The target is the bacterial DNA-binding protein H-NS: MTDYQNLSESELQAVIESAEKALKNIQANKRKDVIAQIKELAATIDVTVDIHESDKKSARKGVKVPVKYRHPEDPDKTWTGRGVMPTWLQSLINAGHDRSEFEV

The starting design is an 89-residue minibinder: SPLSGGEMGRMERERERQRRNRRYSRRIDRNARIANRLMAEIAAVNAALKTGIGERELEALKARLSALYDRAAAVIQTNLDLLKAIIAE

Predicted structure:
Amino acid sequence: MTDYQNLSESELQAVIESAEKALKNIQANKRKDVIAQIKELAATIDVTVDIHESDKKSARKGVKVPVKYRHPEDPDKTWTGRGVMPTWLQSLINAGHDRSEFEV
Amino acid sequence: SPLSGGEMGRMERERERQRRNRRYSRRIDRNARIANRLMAEIAAVNAALKTGIGERELEALKARLSALYDRAAAVIQTNLDLLKAIIAE
Repeated sequence: MTDYQNLSESELQAVIESAEKALKNIQANKRKDVIAQIKELAATIDVTVDIHESDKKSARKGVKVPVKYRHPEDPDKTWTGRGVMPTWLQSLINAGHDRSEFEV
Repeated sequence: SPLSGGEMGRMERERERQRRNRRYSRRIDRNARIANRLMAEIAAVNAALKTGIGERELEALKARLSALYDRAAAVIQTNLDLLKAIIAE
């Protein structure tokens, strides 16, 4: 247990600087985390409206294979292999299937 | 020889400040341990987020992470305030 009133000025300043740095890092990490959540939400809208933004690079450079994986029972459930794996595919993998089983 | 009334008042204020600063020091130590535990929980939640989980679980972990950041910041800010109070005399 430290009695902080007995620390030297340099020791006390080091403790304060460490606390200020930790607070700054926490605030920066929270801001980064909030920004990531905003980008993820925008990507959800962009996946609905903005498959085009991921495809923006592809559309400018020509069409790559548009989908790489397809659900065996629902042809509308697809994945290009880029970005976050969709829940339908993650669920199948968690159930013990191999990803290659759904490759088109 | 007994101290003057002004000196007795000054000594009593000094003893009260020392008692206050010892109380603050105990809070600072406790809060530092709390902050370290919160930082460890933040690291664990961040590790869980990287493993790829379901959408409902992901949303819950993100909310928990936000709350952990807020709690850690509050505890550290309290310690900054207490440290500054000790310095200010």

The site runs from the target's N-terminal loop, M1 to D3, along a helical stretch to E40. Target Y4, L12, V15, I16, A19, L23 and I26 form a greasy strip, followed by the charged K30, D33 and E40. The binder's first helix mainly meets the N-terminus, and its second lies along the strip. All structures and binding outcomes here are computed from modelled interfaces, not measured.

## Variant 1

In Y69->P + A72->N, the binder replaces a tyrosine resting against target I26, N29, K30 and D33, and an alanine grazing target I26. The variant underperforms the start by a wide margin in silico, with no reliable placement. Proline probably disrupts the helix while removing a broad contact, though the asparagine may contribute.

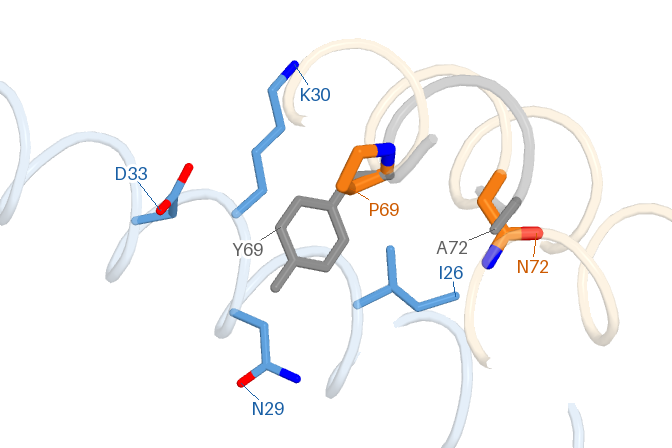
Y69->P + A72->N overlaid on the earlier pose near target I26, N29, K30 and D33, with old side chains gray, new ones orange and target residues blue. These views use one predicted model apiece and draw its polar contacts as dashes; the text follows the consensus of the predictions, so the two can differ.

## Variant 2

A73->S + I76->M changes an alanine skimming target L23 and I26, and an isoleucine touching target A19 and L23. It underperforms in silico, and its position is uncertain. Polar serine or flexible methionine may suit this greasy patch less well.

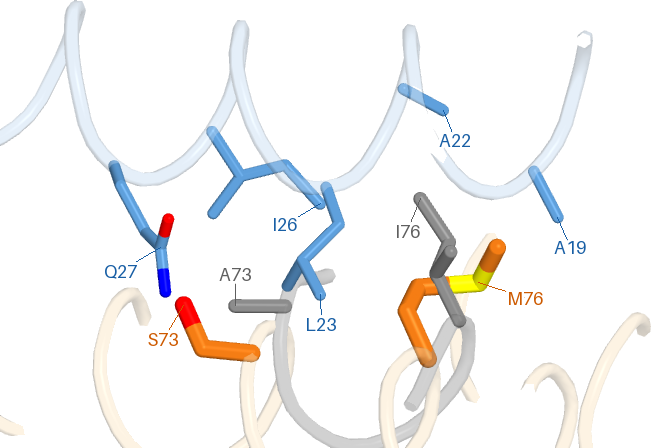
I76->M + A73->S near target A19, L23 and I26.

## Variant 3

Binder K62 touches target Q37 and forms a salt bridge with target E40, while binder Q77 brushes target L23. K62->Q + Q77->H outperforms the start in silico and becomes the best design so far. Q62 keeps the Q37 contact but loses the bridge, and H77 still only brushes L23. The contacts do not explain the gain, but the bridge appears dispensable.

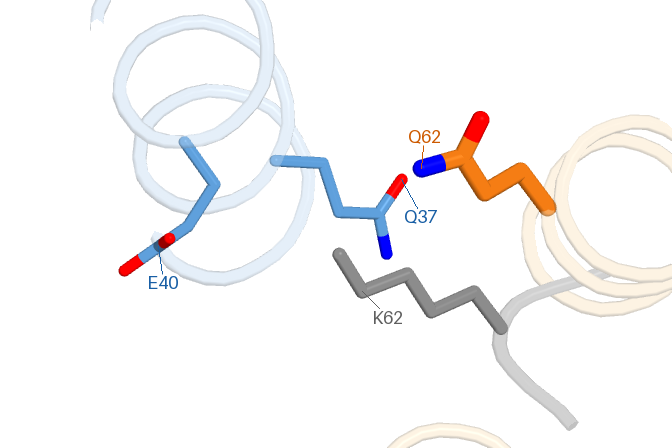
K62->Q beside target Q37 and E40.

## Variant 4

D29->P + I86->V alters an aspartate that touches target M1 and hydrogen-bonds to target Y4 and the T2 backbone, and an isoleucine against target Y4 and Q5. In silico it badly underperforms the best design so far, without settling on the target. Proline cannot make those bonds and strains helices, a plausible cause; valine also offers less surface.

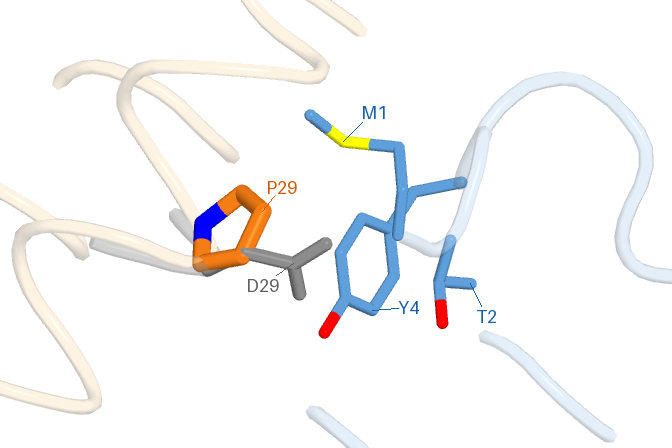
D29->P overlaid on the earlier pose at target M1, T2 and Y4.

## Variant 5

Next is Q18->A + I28->L + L65->M + L80->Y. Binder Q18 has a backbone hydrogen bond with target Q5, I28 touches target Y4, L65 grazes target D33 and Q37, and L80 covers target I16, A19 and E20. This variant strongly underperforms in silico and has no dependable pose. Tyrosine may be too bulky at 80, but the replacements cannot be separated.

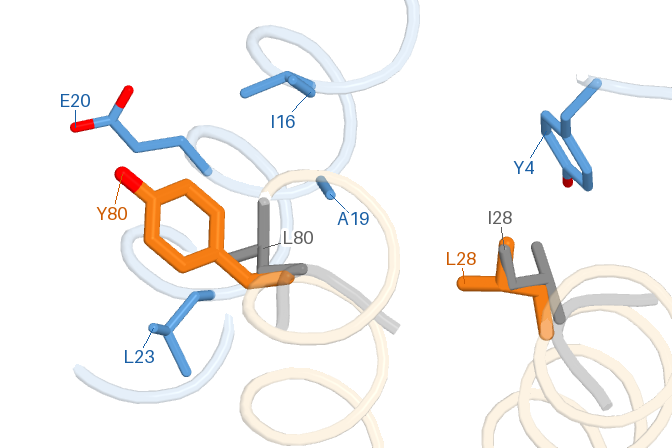
L80->Y + I28->L near target Y4, I16, A19 and E20.

## Variant 6

L83->Y + I86->F puts rings where binder L83 meets target Y4, V15 and I16, and I86 meets target Y4 and Q5. It underperforms heavily in silico, leaving the docking unresolved. The rings may crowd this end of the strip.

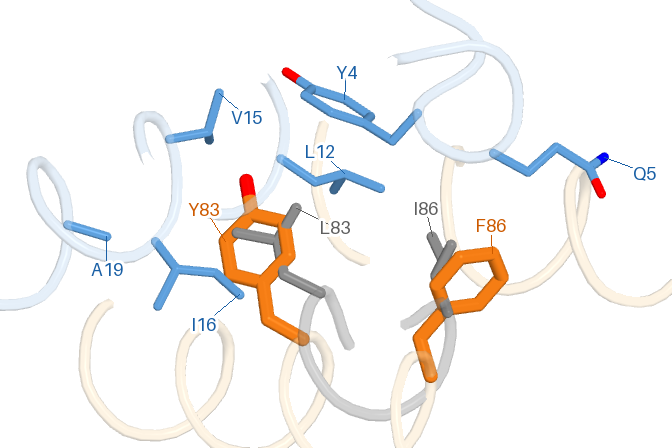
L83->Y + I86->F overlaid on the earlier pose near target Y4, Q5, V15 and I16.

## Variant 7

D29->N + L58->M + Q62->R involves the aspartate at target M1, T2 and Y4, a leucine with no lasting contact, and the glutamine against target Q37. The combination outperforms the best design so far in silico and takes its place.

Binder R62 keeps target Q37 and restores the E40 bridge. Binder N29 holds M1 and the T2 backbone but loses the Y4 bond, and M58 stays off the interface. Binder Q18 and S25 lose their bonds to target Q5 and D3, respectively, and I86 loosens from Y4. The charge pair may help, as may removing an acid near an acidic target, but neither is isolated.

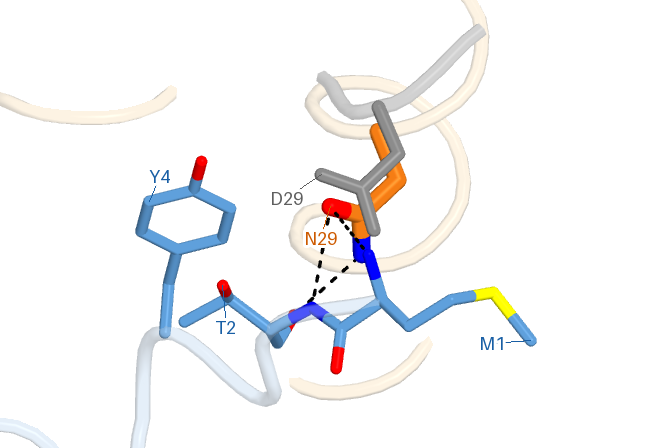
D29->N beside target M1, T2 and Y4.

## Variant 8

In L65->F + A73->S + L80->I, the first two binder positions lie lightly against target D33 and L23/I26, respectively, and L80 covers target I16, A19 and E20. The variant underperforms sharply in silico, with no trustworthy pose. Isoleucine branches nearer the backbone than leucine and may fit poorly, though S73 also featured in an earlier loss.

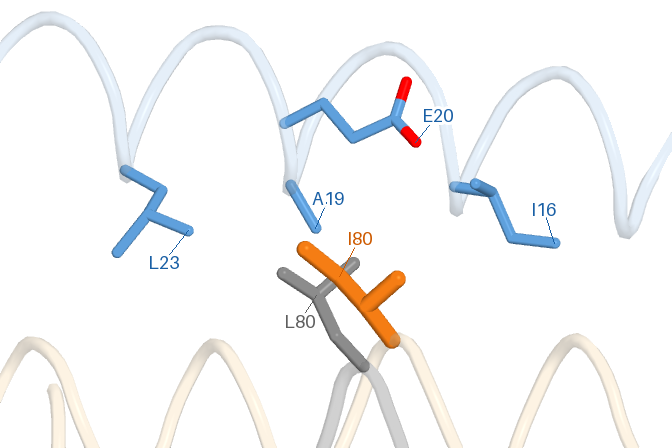
L80->I near target I16, A19 and E20.

## Variant 9

I28->M + R62->L + L65->F + D70->N changes the binder's contacts with target Y4, Q37/E40, D33 and K30, in that order. In silico it greatly underperforms, and no clear arrangement emerges. Neither the E40 nor the K30 salt bridge can form. Since variant 3 managed without the first, suspicion falls more on losing D70 or on the hydrophobic replacements.

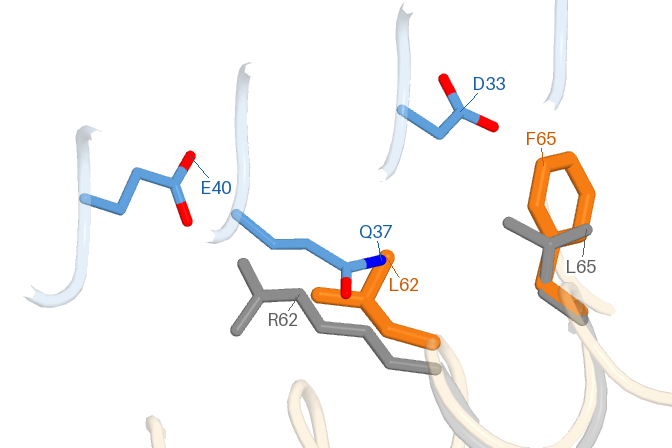
R62->L + L65->F overlaid on the earlier pose near target D33, Q37 and E40.

## Variant 10

Consider N29->R + R62->K + Y69->L + H77->R. Binder N29 holds target M1 and T2, R62 meets target Q37 and E40, and H77 brushes target L23. Binder Y69 touches target N29 and K30 and now hydrogen-bonds to D33. The variant underperforms by far in silico and cannot be placed reliably. Leucine lacks tyrosine's reach and hydroxyl, which is one possible cause.

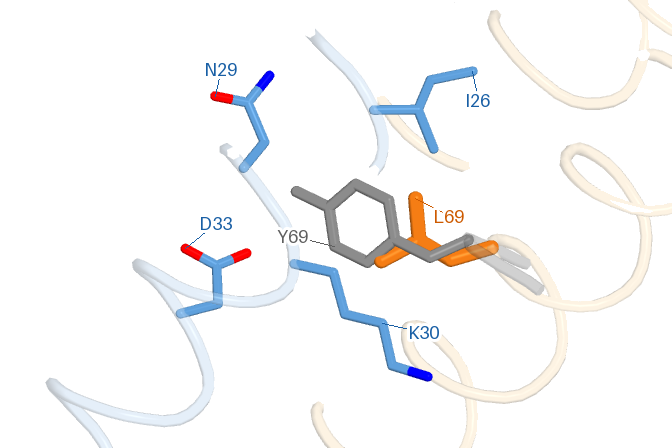
Y69->L overlaid on the earlier pose near target N29, K30 and D33.

## Variant 11

N29->L + M58->L + R62->K + Y69->L revisits the binder residues facing target M1/T2, Q37/E40 and N29/K30/D33, plus the noncontacting M58. It underperforms severely in silico, its pose undetermined. Leucine side chains cannot supply the hydrogen bonds to T2 and D33, which may matter.

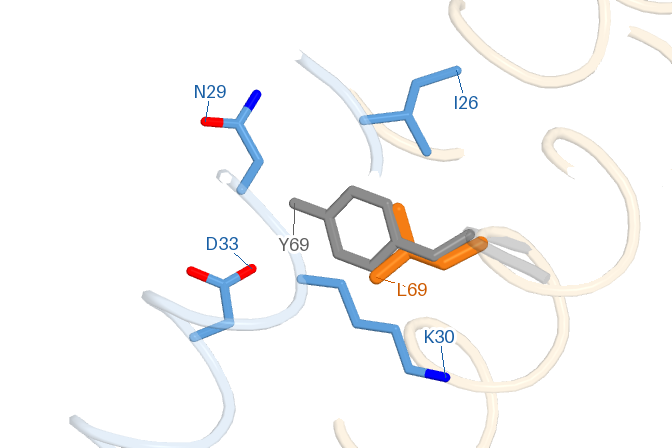
Y69->L overlaid on the earlier pose beside target I26, N29, K30 and D33.

## Variant 12

Binder I76 now rests on target A19, and I86 only skims target Y4, Q5 and L12. I76->M + I86->F substantially underperforms in silico, with no settled placement. Each replacement has appeared in another losing variant, suggesting that compact isoleucine fits better at one or both sites.

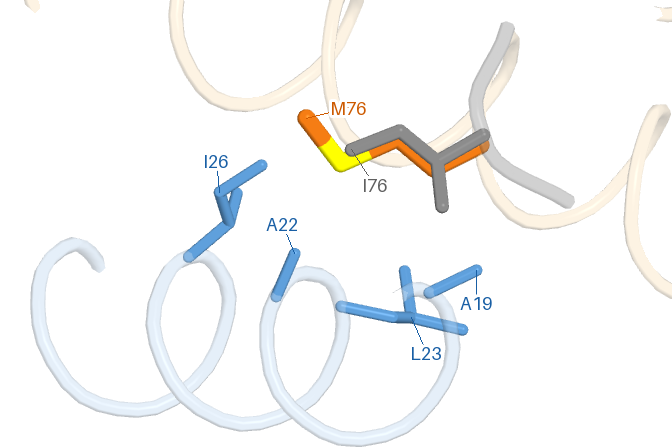
I76->M overlaid on the earlier pose near target A19 and L23.

## Variant 13

S25->A + R62->K + Y69->L replaces a serine that touches target Y4 and bonds to the T2 and Y4 backbone, along with the partners of target E40 and D33. It underperforms by a large margin in silico, and the pose is unclear. Losing a hydroxyl near each end of the interface may be responsible.

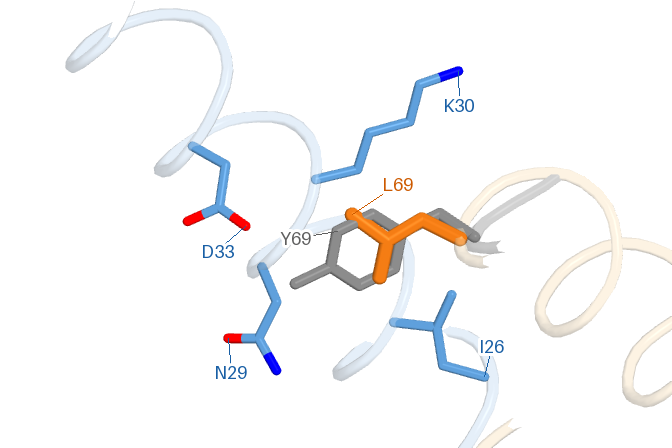
Y69->L overlaid on the earlier pose by target N29, K30 and D33.

## Variant 14

N29->L + Y69->L + I86->A changes the binder's contacts with target M1/T2 and N29/K30/D33, and its light touch on Y4, Q5 and L12. In silico it underperforms drastically, without a credible pose. Every variant with L69 has lost, here even with R62 intact. That points to the tyrosine, although it never changes alone.

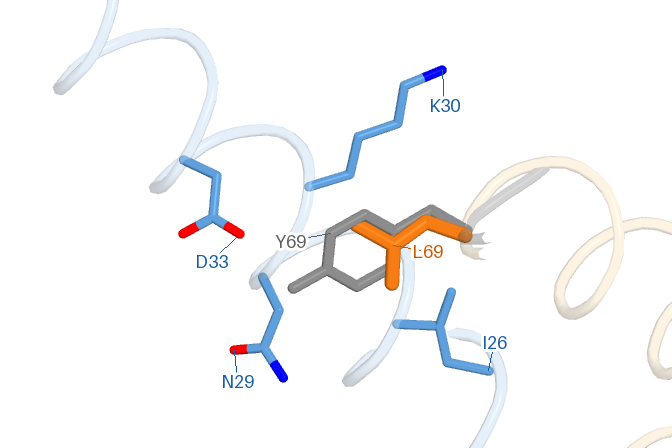
Y69->L overlaid on the earlier pose facing target I26, N29, K30 and D33.

## Variant 15

N29->K + R62->S + A72->W alters binder residues at target M1/T2, Q37/E40 and I26, respectively. It strongly underperforms in silico. The binder adopts a different pose: K29 grazes target V47 and T48, W72 lies against target R31 and I35, and S62 has no stable partner. Tryptophan may not fit where alanine sat, and lysine may serve the N-terminal loop poorly.

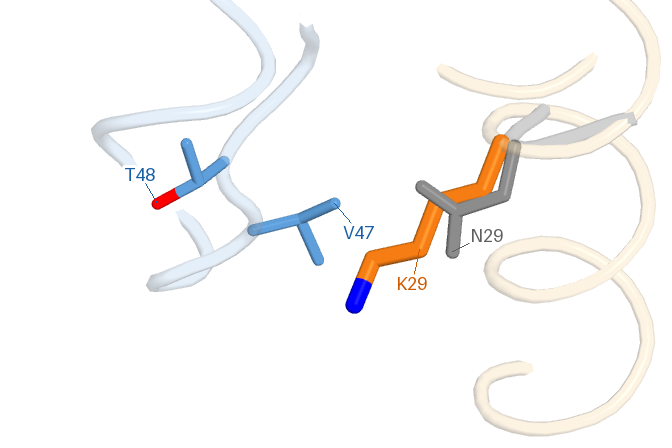
N29->K near target V47 and T48, with the old binder overlaid on this variant's pose.

## Variant 16

In E16->R + N21->L + E55->R + R62->K, neither glutamate has a lasting target contact, N21 touches target Q5, and R62 meets target Q37 and E40. This variant outperforms in silico, becoming the best design so far.

Binder L21 keeps Q5, R55 brushes E40, K62 retains the bridge but loses Q37, and R16 stays off the interface. Binder S25 gains a bond to target Q5, Y69 regains I26 and H77 closes on L23, while K84 leaves target I16. Leucine may stabilize the helix, and arginine at 55 may suit E40 better than a like charge.

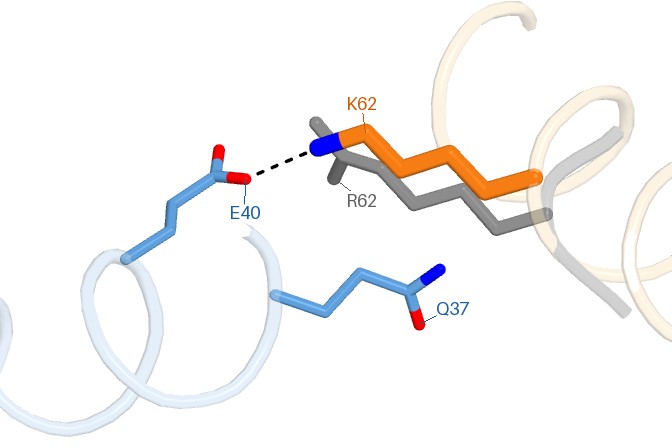
R62->K beside target Q37 and E40.

## Variant 17

R16->E + K62->R reverts the noncontacting arginine and the lysine paired with target E40. It performs about equally in silico and is not carried forward. R62 bridges target D33 and E40 and touches Q37, without net benefit. Unless these reversions cancel, variant 16's gain probably comes from L21, R55 or both.

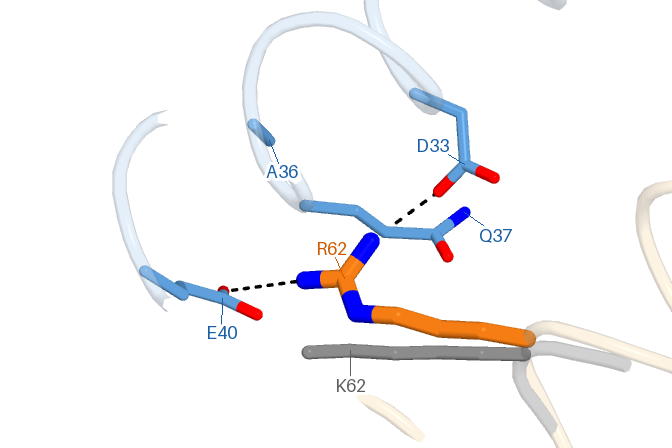
K62->R near target D33, Q37 and E40.

## What the predictions favor

Variant 16 is the overall best: SPLSGGEMGRMERERRRQRRLRRYSRRINRNARIANRLMAEIAAVNAALKTGIGRREMEALKARLSALYDRAAAVIHTNLDLLKAIIAE

It far outperforms the start in silico, with a confidently modelled interface. It carries E16->R + N21->L + D29->N + E55->R + L58->M + Q77->H, and position 62 is back to lysine.

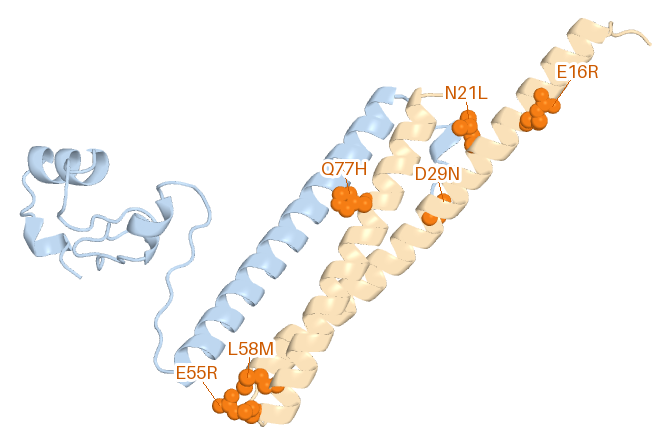
The final complex, with the target pale blue, the binder pale orange and side chains that differ from the start as orange spheres.

Along the target's greasy strip, the predictions favor medium-sized aliphatic side chains: binder I76, L80, L83, I86 and I87, with M39 against target I26 and H77 against L23. At the target's N-terminus, they favor small hydrogen-bonding residues at binder 25 and 29, supported by L21 on target Q5 and I28 on Y4. Toward the charged end, they favor binder Y69 bonding to target D33 and D70 pairing with K30. Lysine and arginine both work opposite target E40 at binder 62, and glutamine is tolerated.

Variants with helical prolines, aromatic rings at binder 65, 72, 80, 83 or 86, methionine at 76, serine at 73 or leucine at 69 all fare worse in silico. These are the choices to avoid, with the caution that each was tested only alongside other replacements.